# Mutating a nanobody against an Asp23/Gls24 family protein

Our target is the Asp23/Gls24 family envelope stress response protein from Corynebacterium lizhenjunii.

Target sequence: MRLSPETAHLVRDAVLSVPGVAELHGGSFGEVALLFPGQRVTGLRPVSARDDSHLEVHVTVAFDPTGGSQAPNLQELAADVQRAAAQACPELERVDVIIADLKETS

Starting nanobody, numbered sequentially along the chain: EVQLQASGGGLVQAGGSLRLSCAASGRTSRIIIMAWFRQAPGKEREFVTAIEWATGNTSYTDSVKGRFTISRDNAKNTVYLEMNSLKPEDTAVYYCATGLYFSLRRFPQPEGYDYWGQGTQVTVSS

Structure prediction before any mutation:
């Protein structure tokens, strides 16, 4: 199975709509991305070079260090991102969410 | 880049209590998650508990729920493990670990962690 550029953008947009997600994270050197002729989708990386059905989704999470106890925990946020990606592309067999960074909202 | 120092282990009778500490030093500003694992002789290292550094949310393996409590002191870059109602099956070397990313799939597995302490022995006699 291969993701189309259109489907990859739908996955990205669904992930960005999850409350608490600040951005897709491209890795330390921009190495985390799906590549297409003439374009790329940051933060999405297939685990296998030949099959996109197992997809890593890398995100930066926003948090309020002063509001602490009321913020969603990372497990709940990761599960929300996983669900959003799977809903945007039902052909995905597995979505692994990587929270690669935290960003303070203040 | 991150160094972890675990302490507080010892010998205790069944039903007793111990408190473990794990102090982090080095580049601690990027810590996202800290955890305790344990390894009994002849067994694989197993997940005990984790705490999300920024949020304070916790997770526990079933066999320790209600008996063990993880906590953090972010100012001291330290996590604690309070172990109560100890049983002989809790006997193990306890390792603290820290992760610079969080993965829902990997956080209960050693592969989810980037830096490890040397471990501290806990022995529970019957």
């Amino acid at each position: 199975m291969r993701l189309s550029p259109e489907t990859a953008h739908l996955v990205r947009d669904a992930v960005l709509s999850v409350p608490g997600v600040a951005e897709l994270h491209g890795g330390s050197f921009g190495e985390v991305a799906l590549l297409f002729p003439g374009q790329r989708v940051t933060g999405l990386r297939p685990v296998s070079a030949r099959d996109d059905s197992h997809l890593e989704v890398h995100v930066t999470v926003a948090f309020d260090p002063t509001g602490g106890s009321q913020a969603p925990n990372l497990q709940e946020l990761a599960a929300d991102v996983q669900r959003a990606a799977a809903q945007a592309c039902p052909e995905l067999e597995r979505v692994d969410v990587i929270i690669a960074d935290l960003k303070e909202t203040s | 880049e991150v160094q972890l120092q675990a302490s507080g282990g010892g010998l205790v009778q069944a039903g007793g209590s111990l408190r473990l500490s794990c102090a982090a030093s080095g580049r601690t500003s990027r810590i996202i998650i800290m955890a305790w694992f344990r390894q009994a002789p002849g067994k694989e290292r197993e997940f005990v508990t984790a705490i999300e550094w920024a949020t304070g949310n916790t997770s526990y393996t079933d066999s320790v729920k209600g008996r063990f409590t993880i906590s953090r002191d972010n100012a001291k870059n330290t996590v604690y493990l309070e172990m109560n109602s100890l049983k002989p099956e809790d006997t193990a070397v306890y390792y603290c670990a820290t992760g610079l990313y969080f993965s829902l799939r990997r956080f209960p597995q050693p592969e989810g962690y980037d830096y490890w302490g040397q471990g501290t022995q806990v022995t529970v006699s019957s």

All the structures and binding effects we discuss are computed, and none is measured.

## 1. L104T+R105V

We begin in the binder's CDR3 with L104T+R105V, and predicted binding is far weaker than for our reference, the starting design. There, L104 rests on the target helix at Q75, A78 and A79, while R105 forms a salt bridge with target D96. The mutant cannot be placed reliably, and we cannot divide the blame.

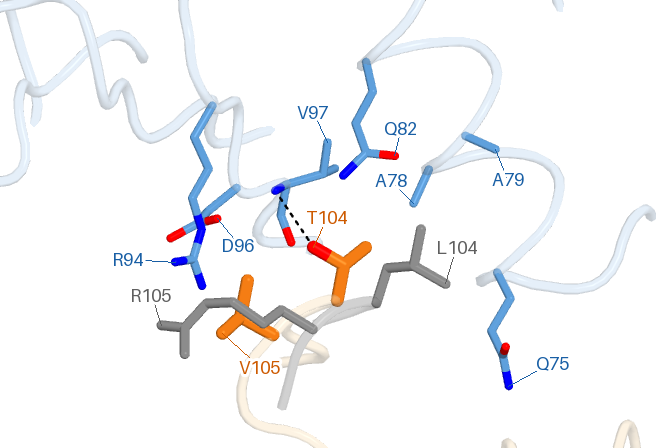
L104T+R105V near target Q75, A78, R94 and D96, with old side chains gray, new ones orange and target residues blue. Here and below, any dashes link polar atoms that lie close in one sampled model; the text follows the consensus of the predictions, so the two can differ.

## 2. L104Y

L104Y alone is strongly disfavored by the calculation. Tyrosine keeps target Q75 and A78 but loses A79, and binder I32 slips off target D101. Perhaps the rigid ring fits this helix less well than leucine.

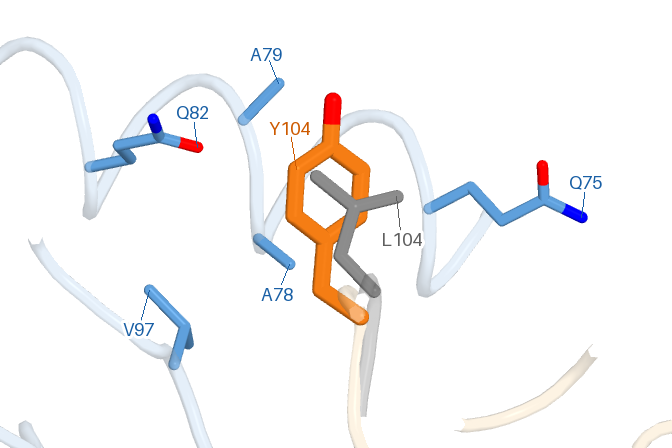
L104Y beside target Q75, A78 and A79.

## 3. N57S

Moving to CDR2, we find that N57S is expected to hurt badly. Serine touches target N73 just as asparagine does, although binder I32 loses target D101. These contacts hardly explain so large an effect.

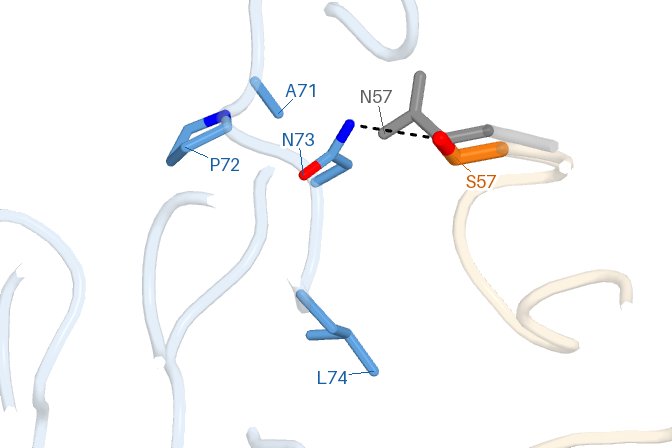
N57S beside target N73 and L74.

## 4. E52A+N57S+F107Y

For E52A+N57S+F107Y, predicted affinity is much lower. In the reference, binder E52 hydrogen-bonds to the target backbone at L74 and Q75, and binder F107 leans on Q75. The mutant has no dependable bound structure. Since N57S is costly alone, we learn little about its companions.

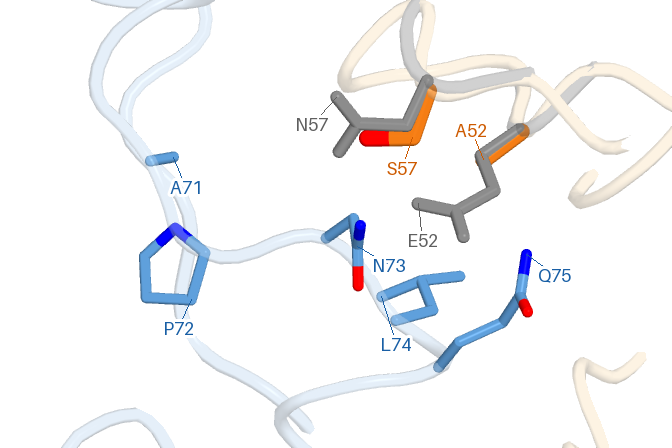
E52A+N57S near target N73, L74 and Q75, with the mutant overlaid on the reference pose.

## 5. S103V

S103V is predicted to be deleterious. The binder's serine only grazes V97 and I98 on a target strand, whereas valine sits against I98. That added hydrophobic contact leaves the loss unexplained.

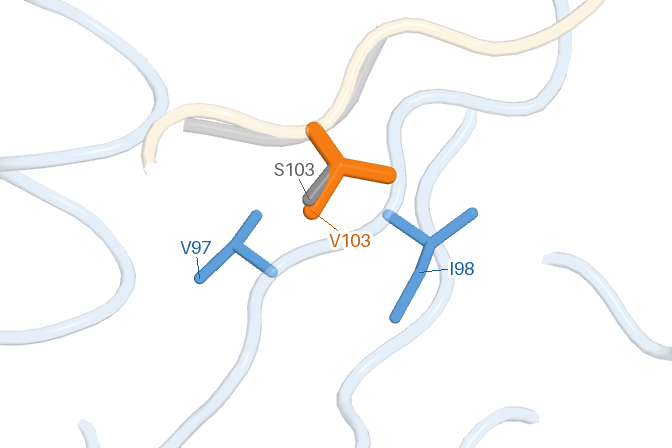
S103V beside target V97 and I98.

## 6. I32L+E52S

With I32L+E52S, predicted binding is far weaker. One mutation reshapes the CDR1 side chain lying on target D101 and L102; the other removes the carboxylate that accepts hydrogen bonds from the target backbone. Either could matter, and the mutant's placement is too uncertain to interpret.

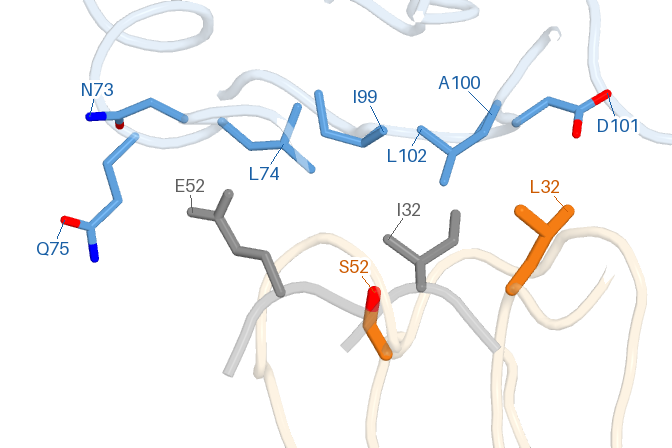
I32L+E52S with target L74, Q75, D101 and L102.

## 7. N57S+Y101W+L104I

The calculation heavily disfavors N57S+Y101W+L104I. The original residues meet target N73, I98 and the helix, respectively, but no trustworthy complex emerges for their replacements. N57S alone might account for the loss.

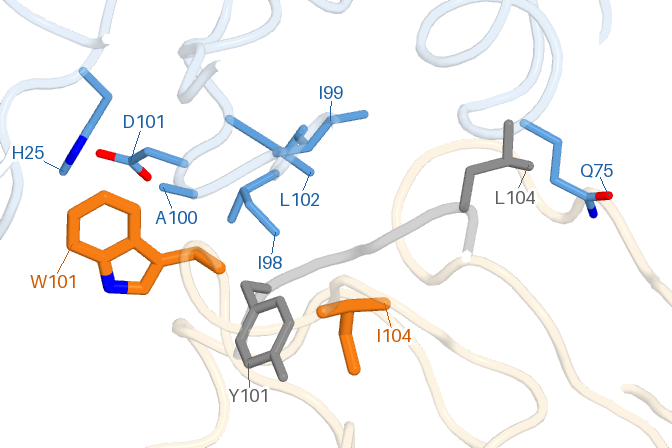
Y101W+L104I near target Q75, I98 and I99, with the mutant overlaid on the reference pose.

## 8. A54I

A54I is predicted to be beneficial, and this mutant becomes our reference. Alanine reaches only target F63, while isoleucine spans F63 and L102. Next door, binder T55 gains contact with target L74. The larger side chain plausibly buries more of this hydrophobic patch.

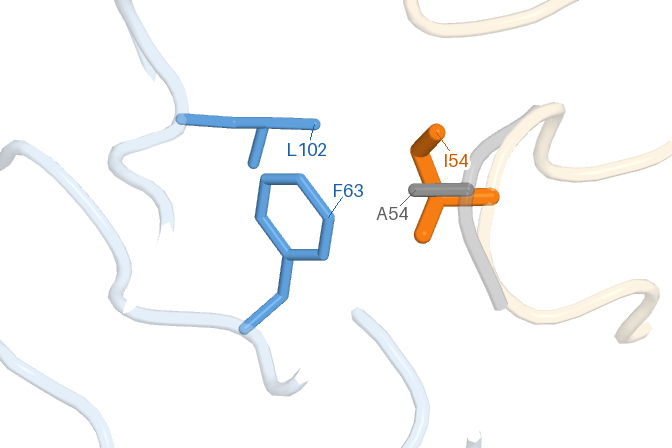
A54I beside target F63 and L102.

## 9. T55L+N57S+L104Y

Adding T55L+N57S+L104Y makes predicted affinity much lower, so we keep only A54I. At binder position 55, leucine trades target N73 for F63 and A71 while retaining L74. However, S57 keeps just a hydrogen bond to target N73, Y104 loses target A79, and binder E52 loses its bond to the target's Q75 backbone. Two of these mutations are costly alone and may mask whatever T55L does.

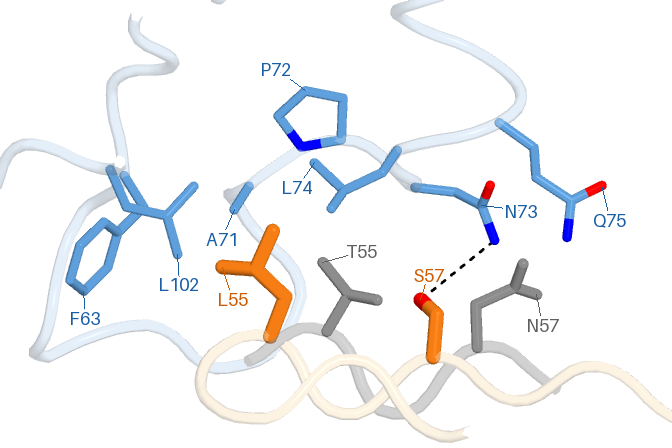
T55L+N57S near target F63, A71, N73 and L74.

## 10. Y101A+S103N+L104Y

Y101A+S103N+L104Y is expected to hurt, and the reference stands. Alanine gives up the packing of binder Y101 on target I98, and N103, like serine, only brushes that strand. Y104 keeps leucine's helix contacts and adds a backbone hydrogen bond to target V97. Notice that an extra hydrogen bond does not guarantee a better prediction.

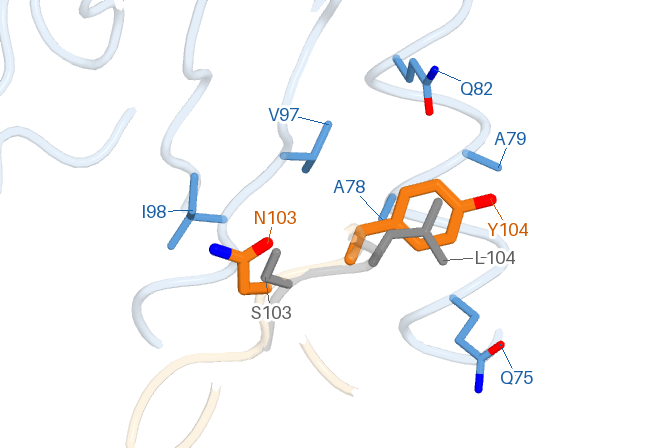
S103N+L104Y near target Q75, A78, V97 and I98.

## 11. T55L+Y101A+R105A

Predicted binding is stronger with T55L+Y101A+R105A, and we carry all three forward. L55 exchanges target N73 for F63 and stays on L74, putting a hydrophobic side chain among hydrophobic neighbors. Both alanines make only glancing contact. Removing binder R105 sacrifices the salt bridge to target D96, but also takes a positive charge away from target R94.

Elsewhere, binder L104 leaves target Q75 and gains a backbone hydrogen bond to V97, while binder E52 and N57 lose hydrogen bonds to target Q75 and N73, respectively. Better burial and less repulsion may outweigh the losses, but no single mutation can take the credit.

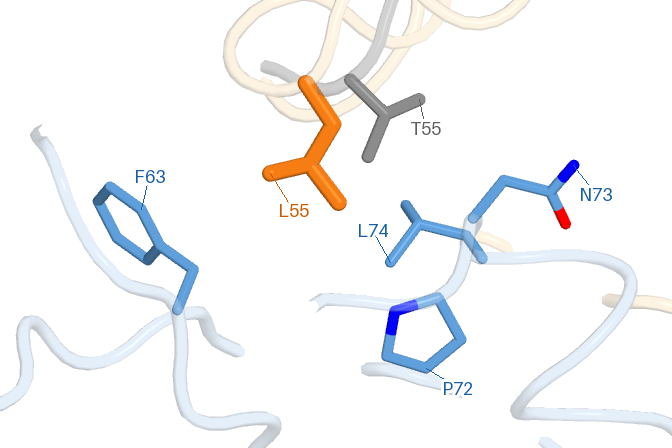
T55L beside target F63, N73 and L74.

## 12. R30Y+F107Q

R30Y+F107Q is predicted to be highly deleterious. In the reference, binder R30 merely skims target A100 and D101, while F107 lies against target Q75. We might suspect the loss of that ring, but the mutations come together and yield no reliable complex.

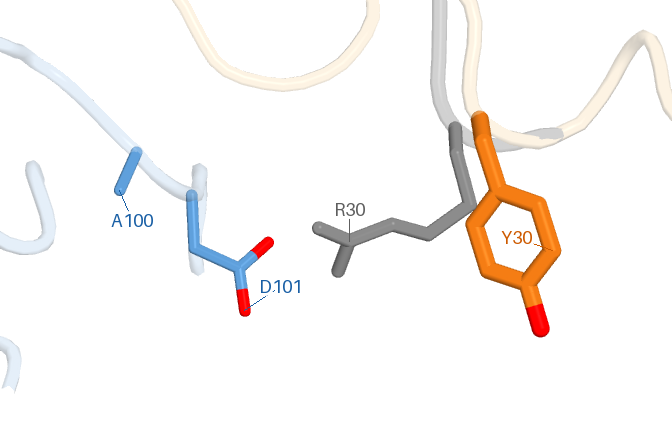
R30Y near target A100 and D101, with the mutant overlaid on the reference pose.

## 13. S103N

On its own, S103N is predicted to be about neutral, and it is not retained. Asparagine makes fuller contact with target I98 than serine does, while binder R106 loses a salt bridge to target E56. The two effects may cancel, or both may be small.

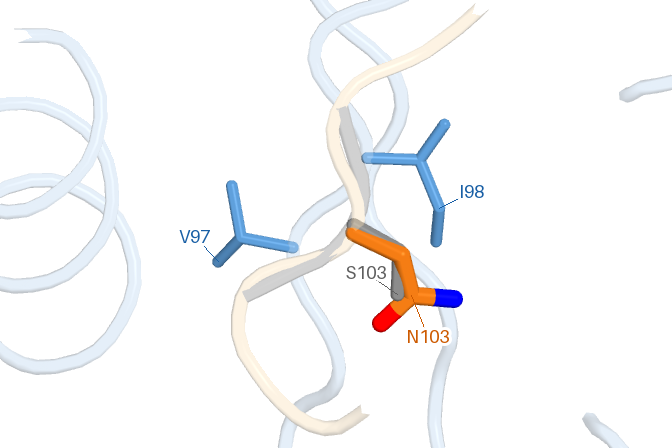
S103N beside target V97 and I98.

## 14. E52A+F107W

E52A+F107W is favored by the calculation and becomes the reference. Alanine stays against target L74 but gives up glutamate's hydrogen bond to that backbone and its contact with N73. Binder N57 now bonds to the L74 backbone instead, which may compensate. Tryptophan, like phenylalanine, rests on target Q75, offering a broader ring.

Binder L55 also reaches target L102 and binder F102 reaches target A78, although R106 loses its salt bridge to target E56. We cannot tell which mutation drives the gain.

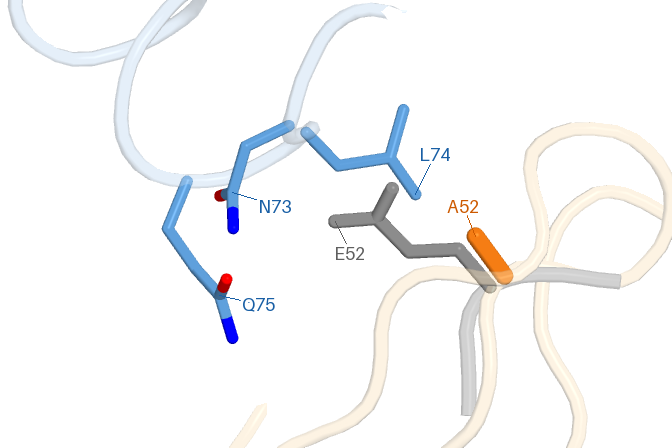
E52A beside target N73, L74 and Q75.

## 15. N57S+W107L

Predicted affinity is far lower for N57S+W107L. Serine still meets target N73 but loses the hydrogen bond to the L74 backbone, and leucine scarcely reaches Q75. Binder F102 loses target A78, while L104 regains target Q75 but loses Q82 and its bond to V97. The smaller side chains may loosen both loops, though N57S could be enough.

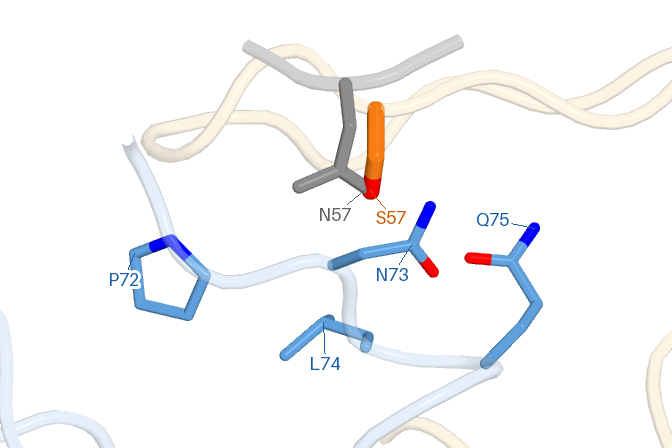
N57S beside target N73, L74 and Q75.

## 16. I32L+F102T+S103D

I32L+F102T+S103D is expected to hurt severely. In the reference, binder F102 bridges target L74, Q75, A78 and I99, and pairs its backbone with I99. Threonine probably cannot fill that space. Still, the mutant has no credible placement, and reshaping binder I32 or putting a charge near target V97 and I98 could also contribute.

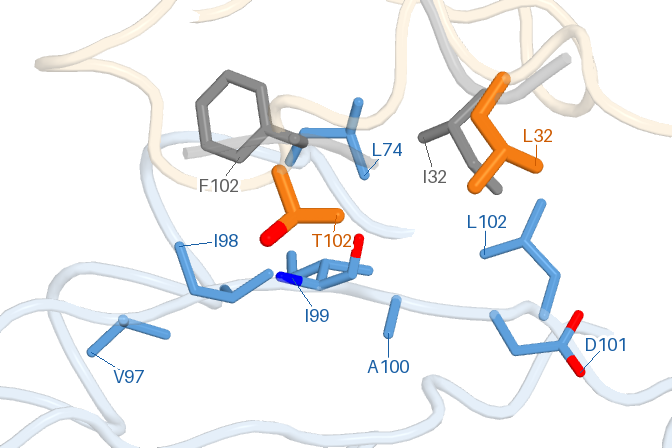
I32L+F102T near target L74, I99, D101 and L102, with the mutant overlaid on the reference pose.

## What the target asks of a binder

Our best design is mutant 14, which carries E52A+A54I+T55L+Y101A+R105A+F107W. Its modelled interface is confident, and its predicted binding is far stronger than that of the starting nanobody.

Final sequence: EVQLQASGGGLVQAGGSLRLSCAASGRTSRIIIMAWFRQAPGKEREFVTAIAWILGNTSYTDSVKGRFTISRDNAKNTVYLEMNSLKPEDTAVYYCATGLAFSLARWPQPEGYDYWGQGTQVTVSS

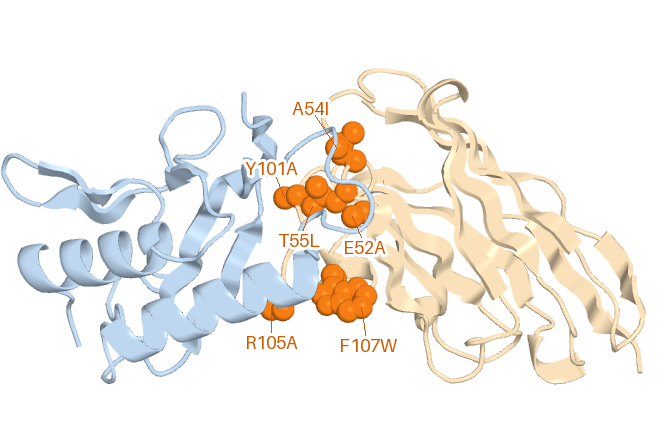
The final complex, with the target pale blue, the binder pale orange and side chains that differ from the start as orange spheres.

In CDR2, the predictions favor sizable aliphatic side chains at 54 and 55, covering target F63, L74 and L102, with the cleanest evidence for I54. Beside them, binder A52 rests on target L74, N57 hydrogen-bonds to its backbone, and S59 bonds to target Q75. In CDR1, I32 covers target D101 and L102.

In CDR3, they favor F102 and L104, whose hydrophobic side chains meet the target helix while their backbones pair with the target strand at I99 and V97, along with a large aromatic at 107 against target Q75. The binder's ring at 101 and charge at 105 appear dispensable, at least alongside T55L.

The predictions argue against serine at 57, valine at 103 and tyrosine at 104, each disfavored alone. Replacing I32 or removing the rings at 102 and 107 also looks risky, although that evidence comes only from combined mutations.